User: A phenylalanine on a strand, flanked by glycine and serine, marks the site on this target, a DUF6265 domain-containing protein from Bacteroidota.

The target sequence is: MLIVLFGNNAGFKNSMGMKTFVIAFILFPFSFFRINDDFNDLLFLEGTWKVENKETYETWKRGEGNTLKGNSYKIKEGKKIITEELLIKSLNNSMVYQARVLDQNNAQVIDFVWNKDVKDKYSFENLSHDFPKKVQYTKLNDSTLFVEVLGEDDKGFSFRMGRRK

The starting minibinder, 84 residues long, is: MKKTRKEFLKEMAEALMDMAFEMGAPPGELAYMMSKVYDLIKKAEKMSDEEFEKELEKLAKLFGFENKEEMIKAVKEYIEKKKQ

Folding the sequences together gives this model.
Amino acid sequence: MLIVLFGNNAGFKNSMGMKTFVIAFILFPFSFFRINDDFNDLLFLEGTWKVENKETYETWKRGEGNTLKGNSYKIKEGKKIITEELLIKSLNNSMVYQARVLDQNNAQVIDFVWNKDVKDKYSFENLSHDFPKKVQYTKLNDSTLFVEVLGEDDKGFSFRMGRRK
Amino acid sequence: MKKTRKEFLKEMAEALMDMAFEMGAPPGELAYMMSKVYDLIKKAEKMSDEEFEKELEKLAKLFGFENKEEMIKAVKEYIEKKKQ
Repeated sequence: MLIVLFGNNAGFKNSMGMKTFVIAFILFPFSFFRINDDFNDLLFLEGTWKVENKETYETWKRGEGNTLKGNSYKIKEGKKIITEELLIKSLNNSMVYQARVLDQNNAQVIDFVWNKDVKDKYSFENLSHDFPKKVQYTKLNDSTLFVEVLGEDDKGFSFRMGRRK
Repeated sequence: MKKTRKEFLKEMAEALMDMAFEMGAPPGELAYMMSKVYDLIKKAEKMSDEEFEKELEKLAKLFGFENKEEMIKAVKEYIEKKKQ
């Protein structure tokens, strides 16, 4: 075995480098593909959404790397008032949802981890939190989201949002 | 049978959540406000009467009421209206 490696270094070096290169490419693309697929599945959030029958909005845009950055805001007397900062990012190989209410000096940032085992909706969860335990987005169609903010026994509130330009 | 503090707060929590959402509270702010209601629910049975009344005043201010009496009155009226 050792003599074969030494005997092949001059000519086999290019061959071994090419084989190693192919293996490395296979492993790297699979890893990046899996991470990118999770983030790409959340890109439907990008854009501005209006809460049905209210002057309350949620807007998302792609940030650096695999992040979505956004905010919630209301329109009052023609003025935009940002009420919440929003962030989705990768943490410990999972997509994590965070929200920070801007009017709360000591507001704690809570991590809600995407539970990919939930079907037909995007469920961000922290079951150790009292309320909310879950923030869930359901795509009703390309322009309409159903949002659920849930606590114990899946009780909470829900609303629809329509896409704005 | 007389309601416990926990039962009282849980009934009020549902009404407060609906009322605040209908009045236009942004979802994130509403989630924060409701987290404070549930914090109180968790600890209410162990509080003195004086501590519990002070916490109710804090909740009233959080939800935009002048005092706990105004909050409780509004909740009762909301619940009765929804039964019709």

How do they meet?

Model: The structures here are computed, and every effect on binding is a prediction drawn from them, not a measurement. That phenylalanine is target Phe157, which meets binder Met17 from helix 1 and Pro27 and Leu30 from helix 2. Further along helix 2, binder Met34 and Tyr38 rest against Phe131 in a target loop. This design is our first reference, the best so far, on which replacements are made.

User: What does F21R/P26D/E29R do?

Model: Predicted binding is weaker, so the reference stays. Binder Phe21 lies against target Lys54 and Phe159, and loop residue Pro26 against target Thr83; their charged replacements only graze the surface. Binder Arg29 removes an acid from beside target Asp103 but finds no lasting partner. The lost packing probably outweighs that relief.

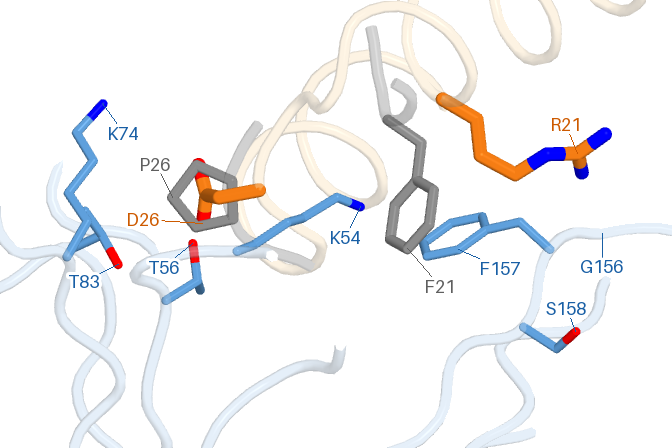
F21R and P26D near target Lys54, Thr83 and Phe157, with old side chains gray, new ones orange and target residues blue. In every panel, a dashed line is a polar contact in that particular model; the text goes by what most predictions agree on, which may be fewer bonds.

User: How does P27S/E29D/Y32Q fare?

Model: It is strongly disfavored by the calculation and is dropped. In the reference, binder Pro27 sits on target Phe157 and Phe159, while binder Tyr32 hydrogen-bonds to target Gln104. The variant cannot be placed reliably on the target, so there are no new contacts to compare, and no single replacement can be blamed.

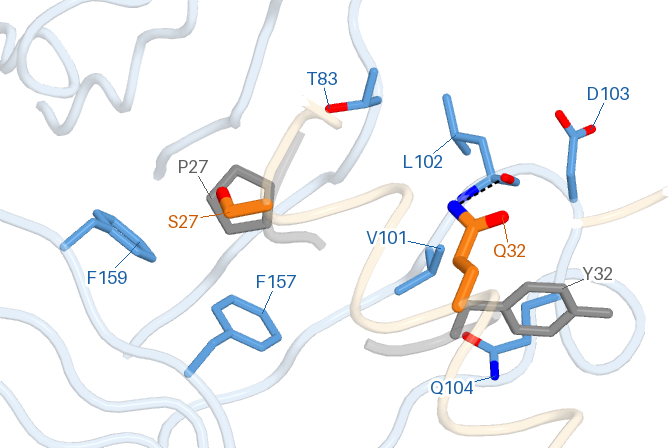
P27S and Y32Q with target Gln104, Phe157 and Phe159.

User: And P26A/P27S/K42Q?

Model: The modelled interface deteriorates sharply, and the reference holds. The binder shifts, with Ala26 meeting target Thr56 instead of Thr83, and Ser27 keeping target Phe159 but losing Phe157. Binder Gln42 still touches target Asp130 but cannot form lysine's salt bridge. Losing two rigid prolines may also loosen the entry into helix 2.

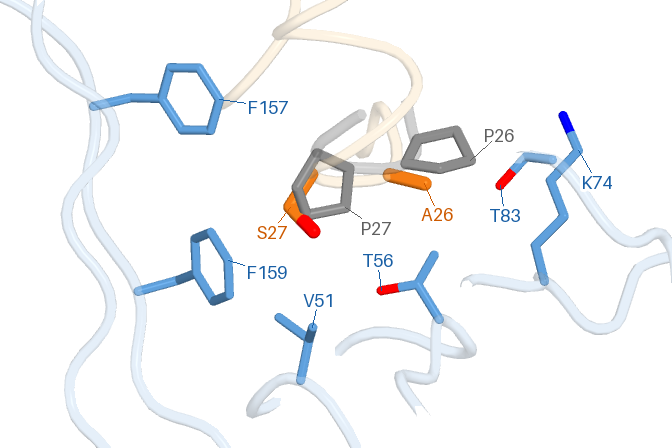
P26A and P27S beside target Thr56, Thr83, Phe157 and Phe159.

User: What happens with G24D/Y32F?

Model: Predicted affinity increases, and this becomes the reference. In the binder's loop, Gly24 hardly reaches the target, whereas Asp24 forms a salt bridge with target Lys54. Binder Phe32 gives up the hydrogen bond to target Gln104 but lies against both it and Val101. Either the charge pair or the nonpolar contact could account for the gain.

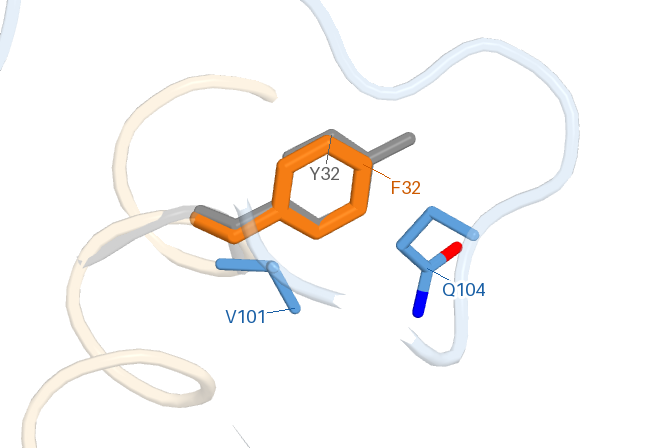
Y32F beside target Val101 and Gln104.

User: What about A31I/M34R/D39Y, all in helix 2?

Model: This design is predicted to bind far more weakly and is set aside. Binder Ala31 lightly brushes target Phe131, Pro132, Val149 and Phe157, Met34 covers target Phe131, and Asp39 lies near target Asp130. Added bulk and charge may suit that nonpolar patch poorly, but the variant has no trustworthy bound arrangement to support the idea.

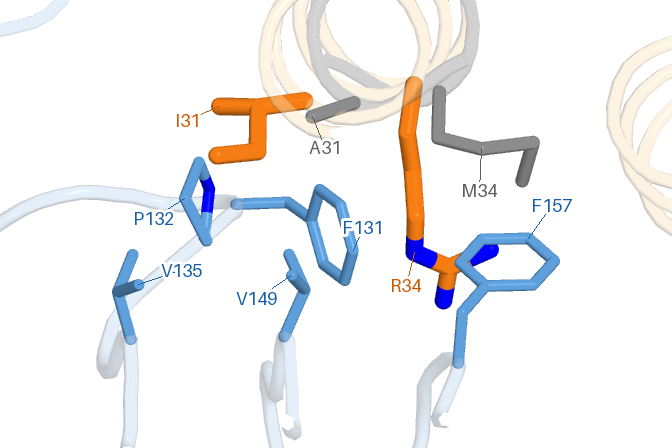
A31I and M34R among target Phe131, Pro132, Val149 and Phe157.

User: What does M17I do alone?

Model: Predicted affinity decreases greatly, so methionine stays. Binder Met17 lies across target Gly156 and Phe157, while Ile17 retains only the phenylalanine. Both are hydrophobic, so shape is the likely cause: a long, flexible chain can settle over a glycine that a shorter, branched one misses.

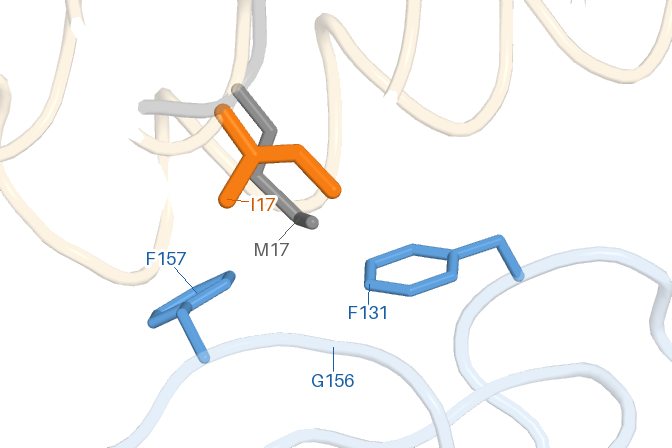
M17I near target Gly156 and Phe157.

User: And F21W alone?

Model: The modelled interface improves, giving a new reference. Like the phenylalanine it replaces, binder Trp21 contacts target Lys54, Phe157 and Phe159 and makes a backbone hydrogen bond to that lysine. Its larger ring also reaches target Val51, which plausibly explains the gain.

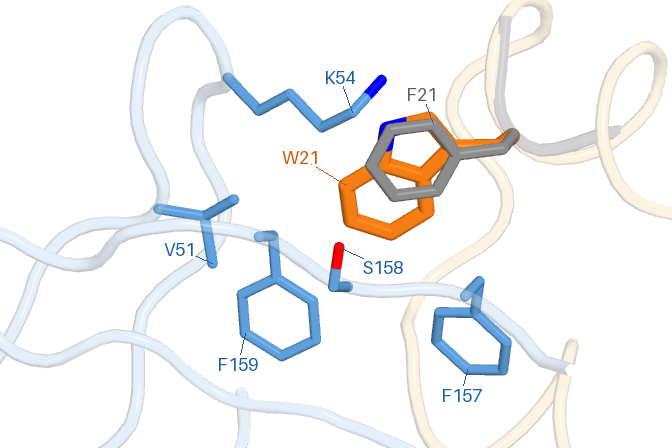
F21W with target Val51, Lys54, Phe157 and Phe159.

User: How does W21E/D39A compare?

Model: It is disfavored by the calculation, and the tryptophan is kept. Binder Glu21 preserves the backbone hydrogen bond but none of the ring's packing, and binder Pro27 loses target Phe157. Binder Ala39 removes a negative charge beside target Asp130, but any benefit seems too small to compensate.

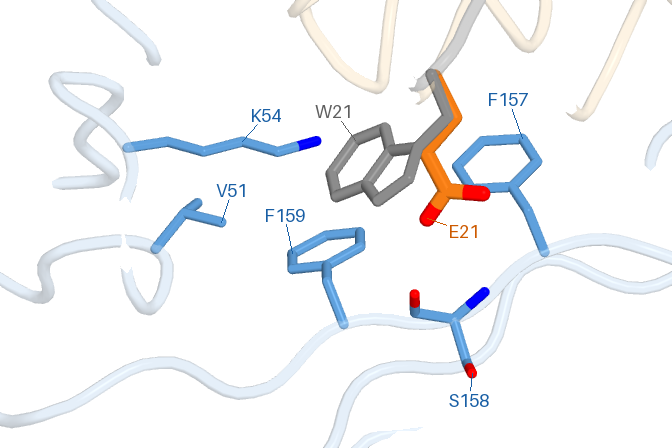
W21E with target Val51, Lys54, Phe157 and Phe159.

User: What comes of D24S/A31E?

Model: Predicted binding is much weaker, so neither is retained. Binder Ser24 loses the salt bridge to target Lys54. Binder Glu31 presses on target Pro132 and Phe157 but brings its charge close to target Glu84. Both changes are plausible costs, despite a new bridge from binder Glu29 to target Lys74.

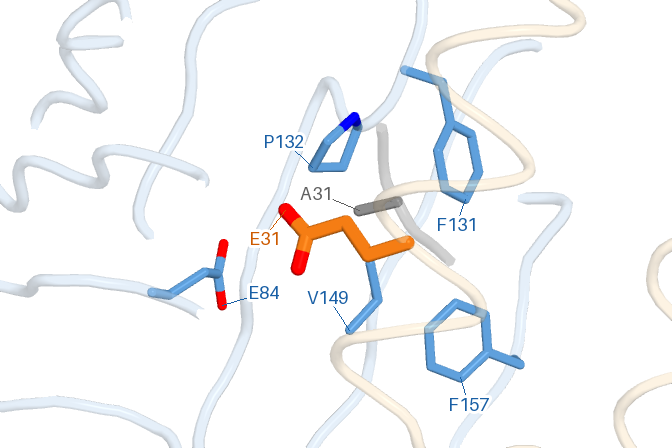
A31E near target Glu84, Pro132 and Phe157.

User: Suppose the step is M17I/F32Y/S35N?

Model: Predicted affinity decreases, leaving the reference in place. Binder Ile17 again misses target Gly156, Tyr32 trades target Gln104 for Val101, and binder Trp21 and Pro27 both lose target Phe157. Where binder Ser35 only skims target Phe131, Asn35 rests on it and hydrogen-bonds to its backbone and to target His129. Those bonds may be useful but masked by the losses.

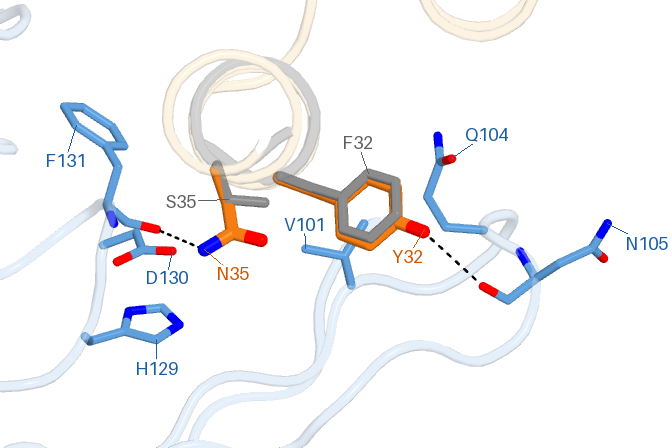
F32Y and S35N with target Val101, Gln104, His129 and Phe131.

User: What is the effect of K10R/M17K/M34Q?

Model: The modelled interface deteriorates badly, and the step is discarded. Binder Arg10 keeps the salt bridge to target Glu152. Binder Lys17 and Gln34 still touch target Phe157 and Phe131 respectively, though their polar ends probably suit those rings less well than methionine does. Target Gly156 loses its contact with position 17, target Phe157 loses binder Trp21 and Pro27, and binder Glu14's bridge to target Lys155 breaks.

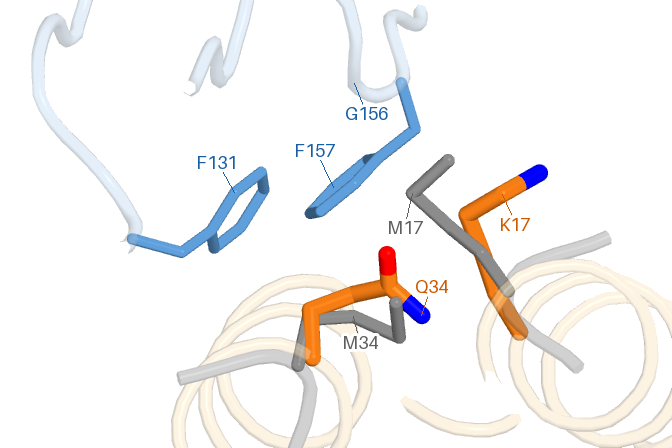
M17K and M34Q beside target Phe131, Gly156 and Phe157.

User: And E14M/E29I/A31P?

Model: The calculation disfavors it heavily, so the reference is unchanged. Binder Met14 touches target Lys155 without the former salt bridge, and Ile29 contacts target Asp103 without the repulsion. Binder Pro31 settles against target Phe131 and Pro132, and binder Asp24 gains bonds to target Lys74. These contacts hardly explain so large a setback; proline may distort helix 2.

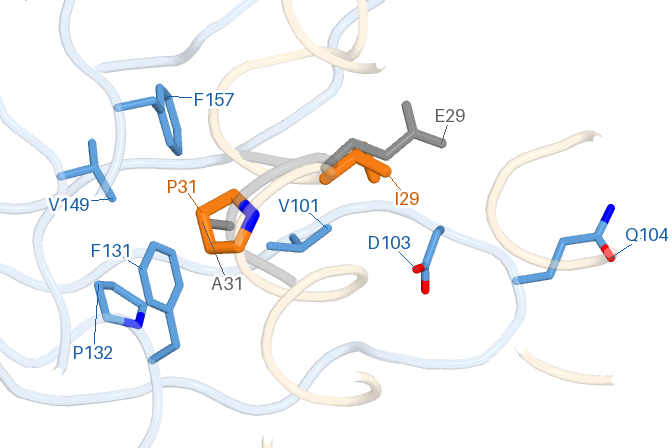
A31P and E29I near target Asp103, Phe131 and Pro132.

User: Where does K10R/S35N/D39S lead?

Model: It is predicted to bind more tightly and becomes the reference. Binder Arg10 maintains the bridge to target Glu152, and Asn35 again hydrogen-bonds to target His129 and the Phe131 backbone. Binder Ser39 turns a like-charge encounter with target Asp130 into a hydrogen bond. Binder Lys42 now also nestles against that aspartate, and Pro27 reaches target Thr56. A better polar match to the target loop is the likely reason, though no replacement is isolated.

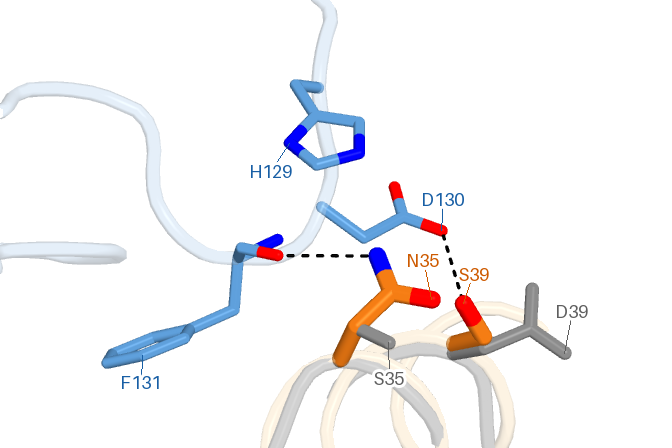
S35N and D39S with target His129, Asp130 and Phe131.

User: What does E14P/F32Y/K76E do?

Model: Predicted binding is about the same, and the reference stays. Binder Pro14 loses the bridge to target Lys155, Tyr32 touches target Gln104 as phenylalanine does, and position 76 in binder helix 4 has no stable target contact either way. Unless opposing effects cancel, that bridge appears dispensable.

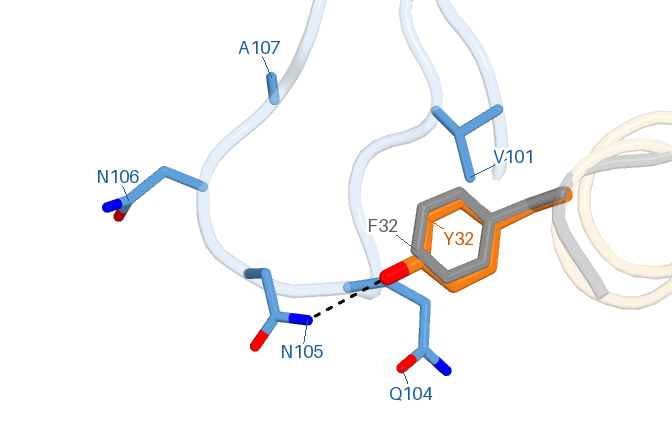
F32Y near target Val101 and Gln104.

User: How about E14H/L30F/Y38R?

Model: Predicted affinity decreases steeply, and none is carried forward. Binder His14 lets go of target Lys155, Phe30 stays on target Phe157, and Arg38 keeps target Phe131 while forming a salt bridge with Asp130. Binder Pro26 and Pro27 gain contacts, but Arg10 loses target Glu152, and Met17 loses target Gly156 and Phe157. Perhaps the bulkier Phe30 pushes helix 1 away.

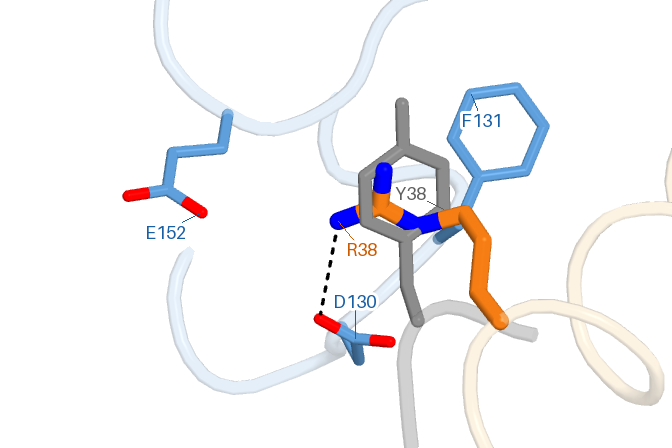
Y38R with target Asp130, Phe131 and Glu152.

User: And A31E/F32M/Y38P?

Model: Predicted binding is far weaker, so the reference stands. The step puts a charge at binder Ala31 and removes the rings that meet target Gln104, Asp130 and Phe131. Proline may also disrupt helix 2, but the variant's placement is too uncertain to tell which change matters.

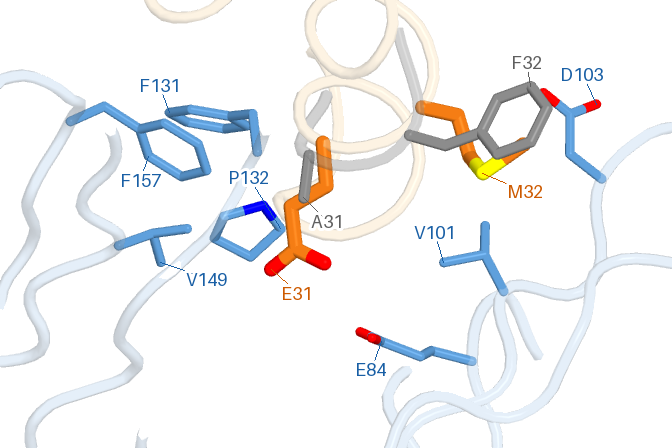
A31E and F32M near target Glu84, Val101, Phe131 and Phe157.

User: Which design is best overall?

Model: The one carrying K10R/F21W/G24D/Y32F/S35N/D39S. It is strongly favored by the calculation over the start, and its interface is modelled with confidence.

Its sequence is: MKKTRKEFLREMAEALMDMAWEMDAPPGELAFMMNKVYSLIKKAEKMSDEEFEKELEKLAKLFGFENKEEMIKAVKEYIEKKKQ

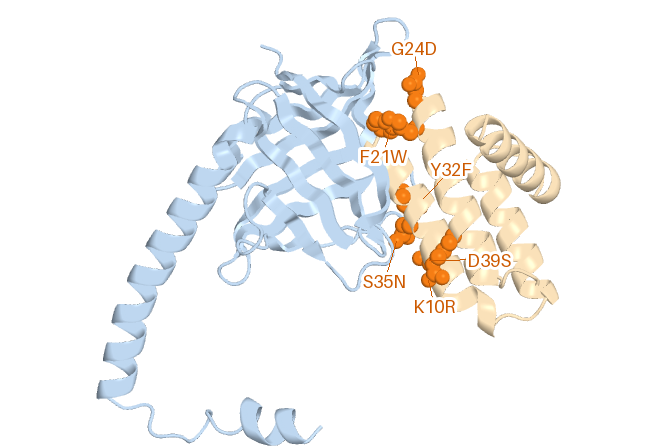
The whole complex, with the target pale blue, the binder pale orange and side chains that differ from the start as orange spheres.

User: What does this target want from a binder?

Model: The predictions favor well-fitted nonpolar cover for target Gly156, Phe157 and Phe159. The clearest evidence, from single replacements, supports a flexible methionine at binder position 17 and a large tryptophan at 21, which also reaches target Val51. Binder Pro27 and Leu30 complete that patch, Met34 and Tyr38 cover target Phe131, and an aromatic ring at 32 meets target Gln104.

Around this core, the favored combinations supply polar partners: an acid at binder position 24 for target Lys54, asparagine at 35 for target His129 and the Phe131 backbone, and serine at 39 with lysine at 42 for target Asp130. A positive side chain at binder position 10 pairs with target Glu152.

The predictions argue against isoleucine at binder position 17. Less certainly, because the replacements come in groups, they also disfavor charges at 17, 21, 31 or 34, loss of Pro27, and new prolines within helix 2. Here, an added salt bridge does not appear to make up for lost nonpolar packing.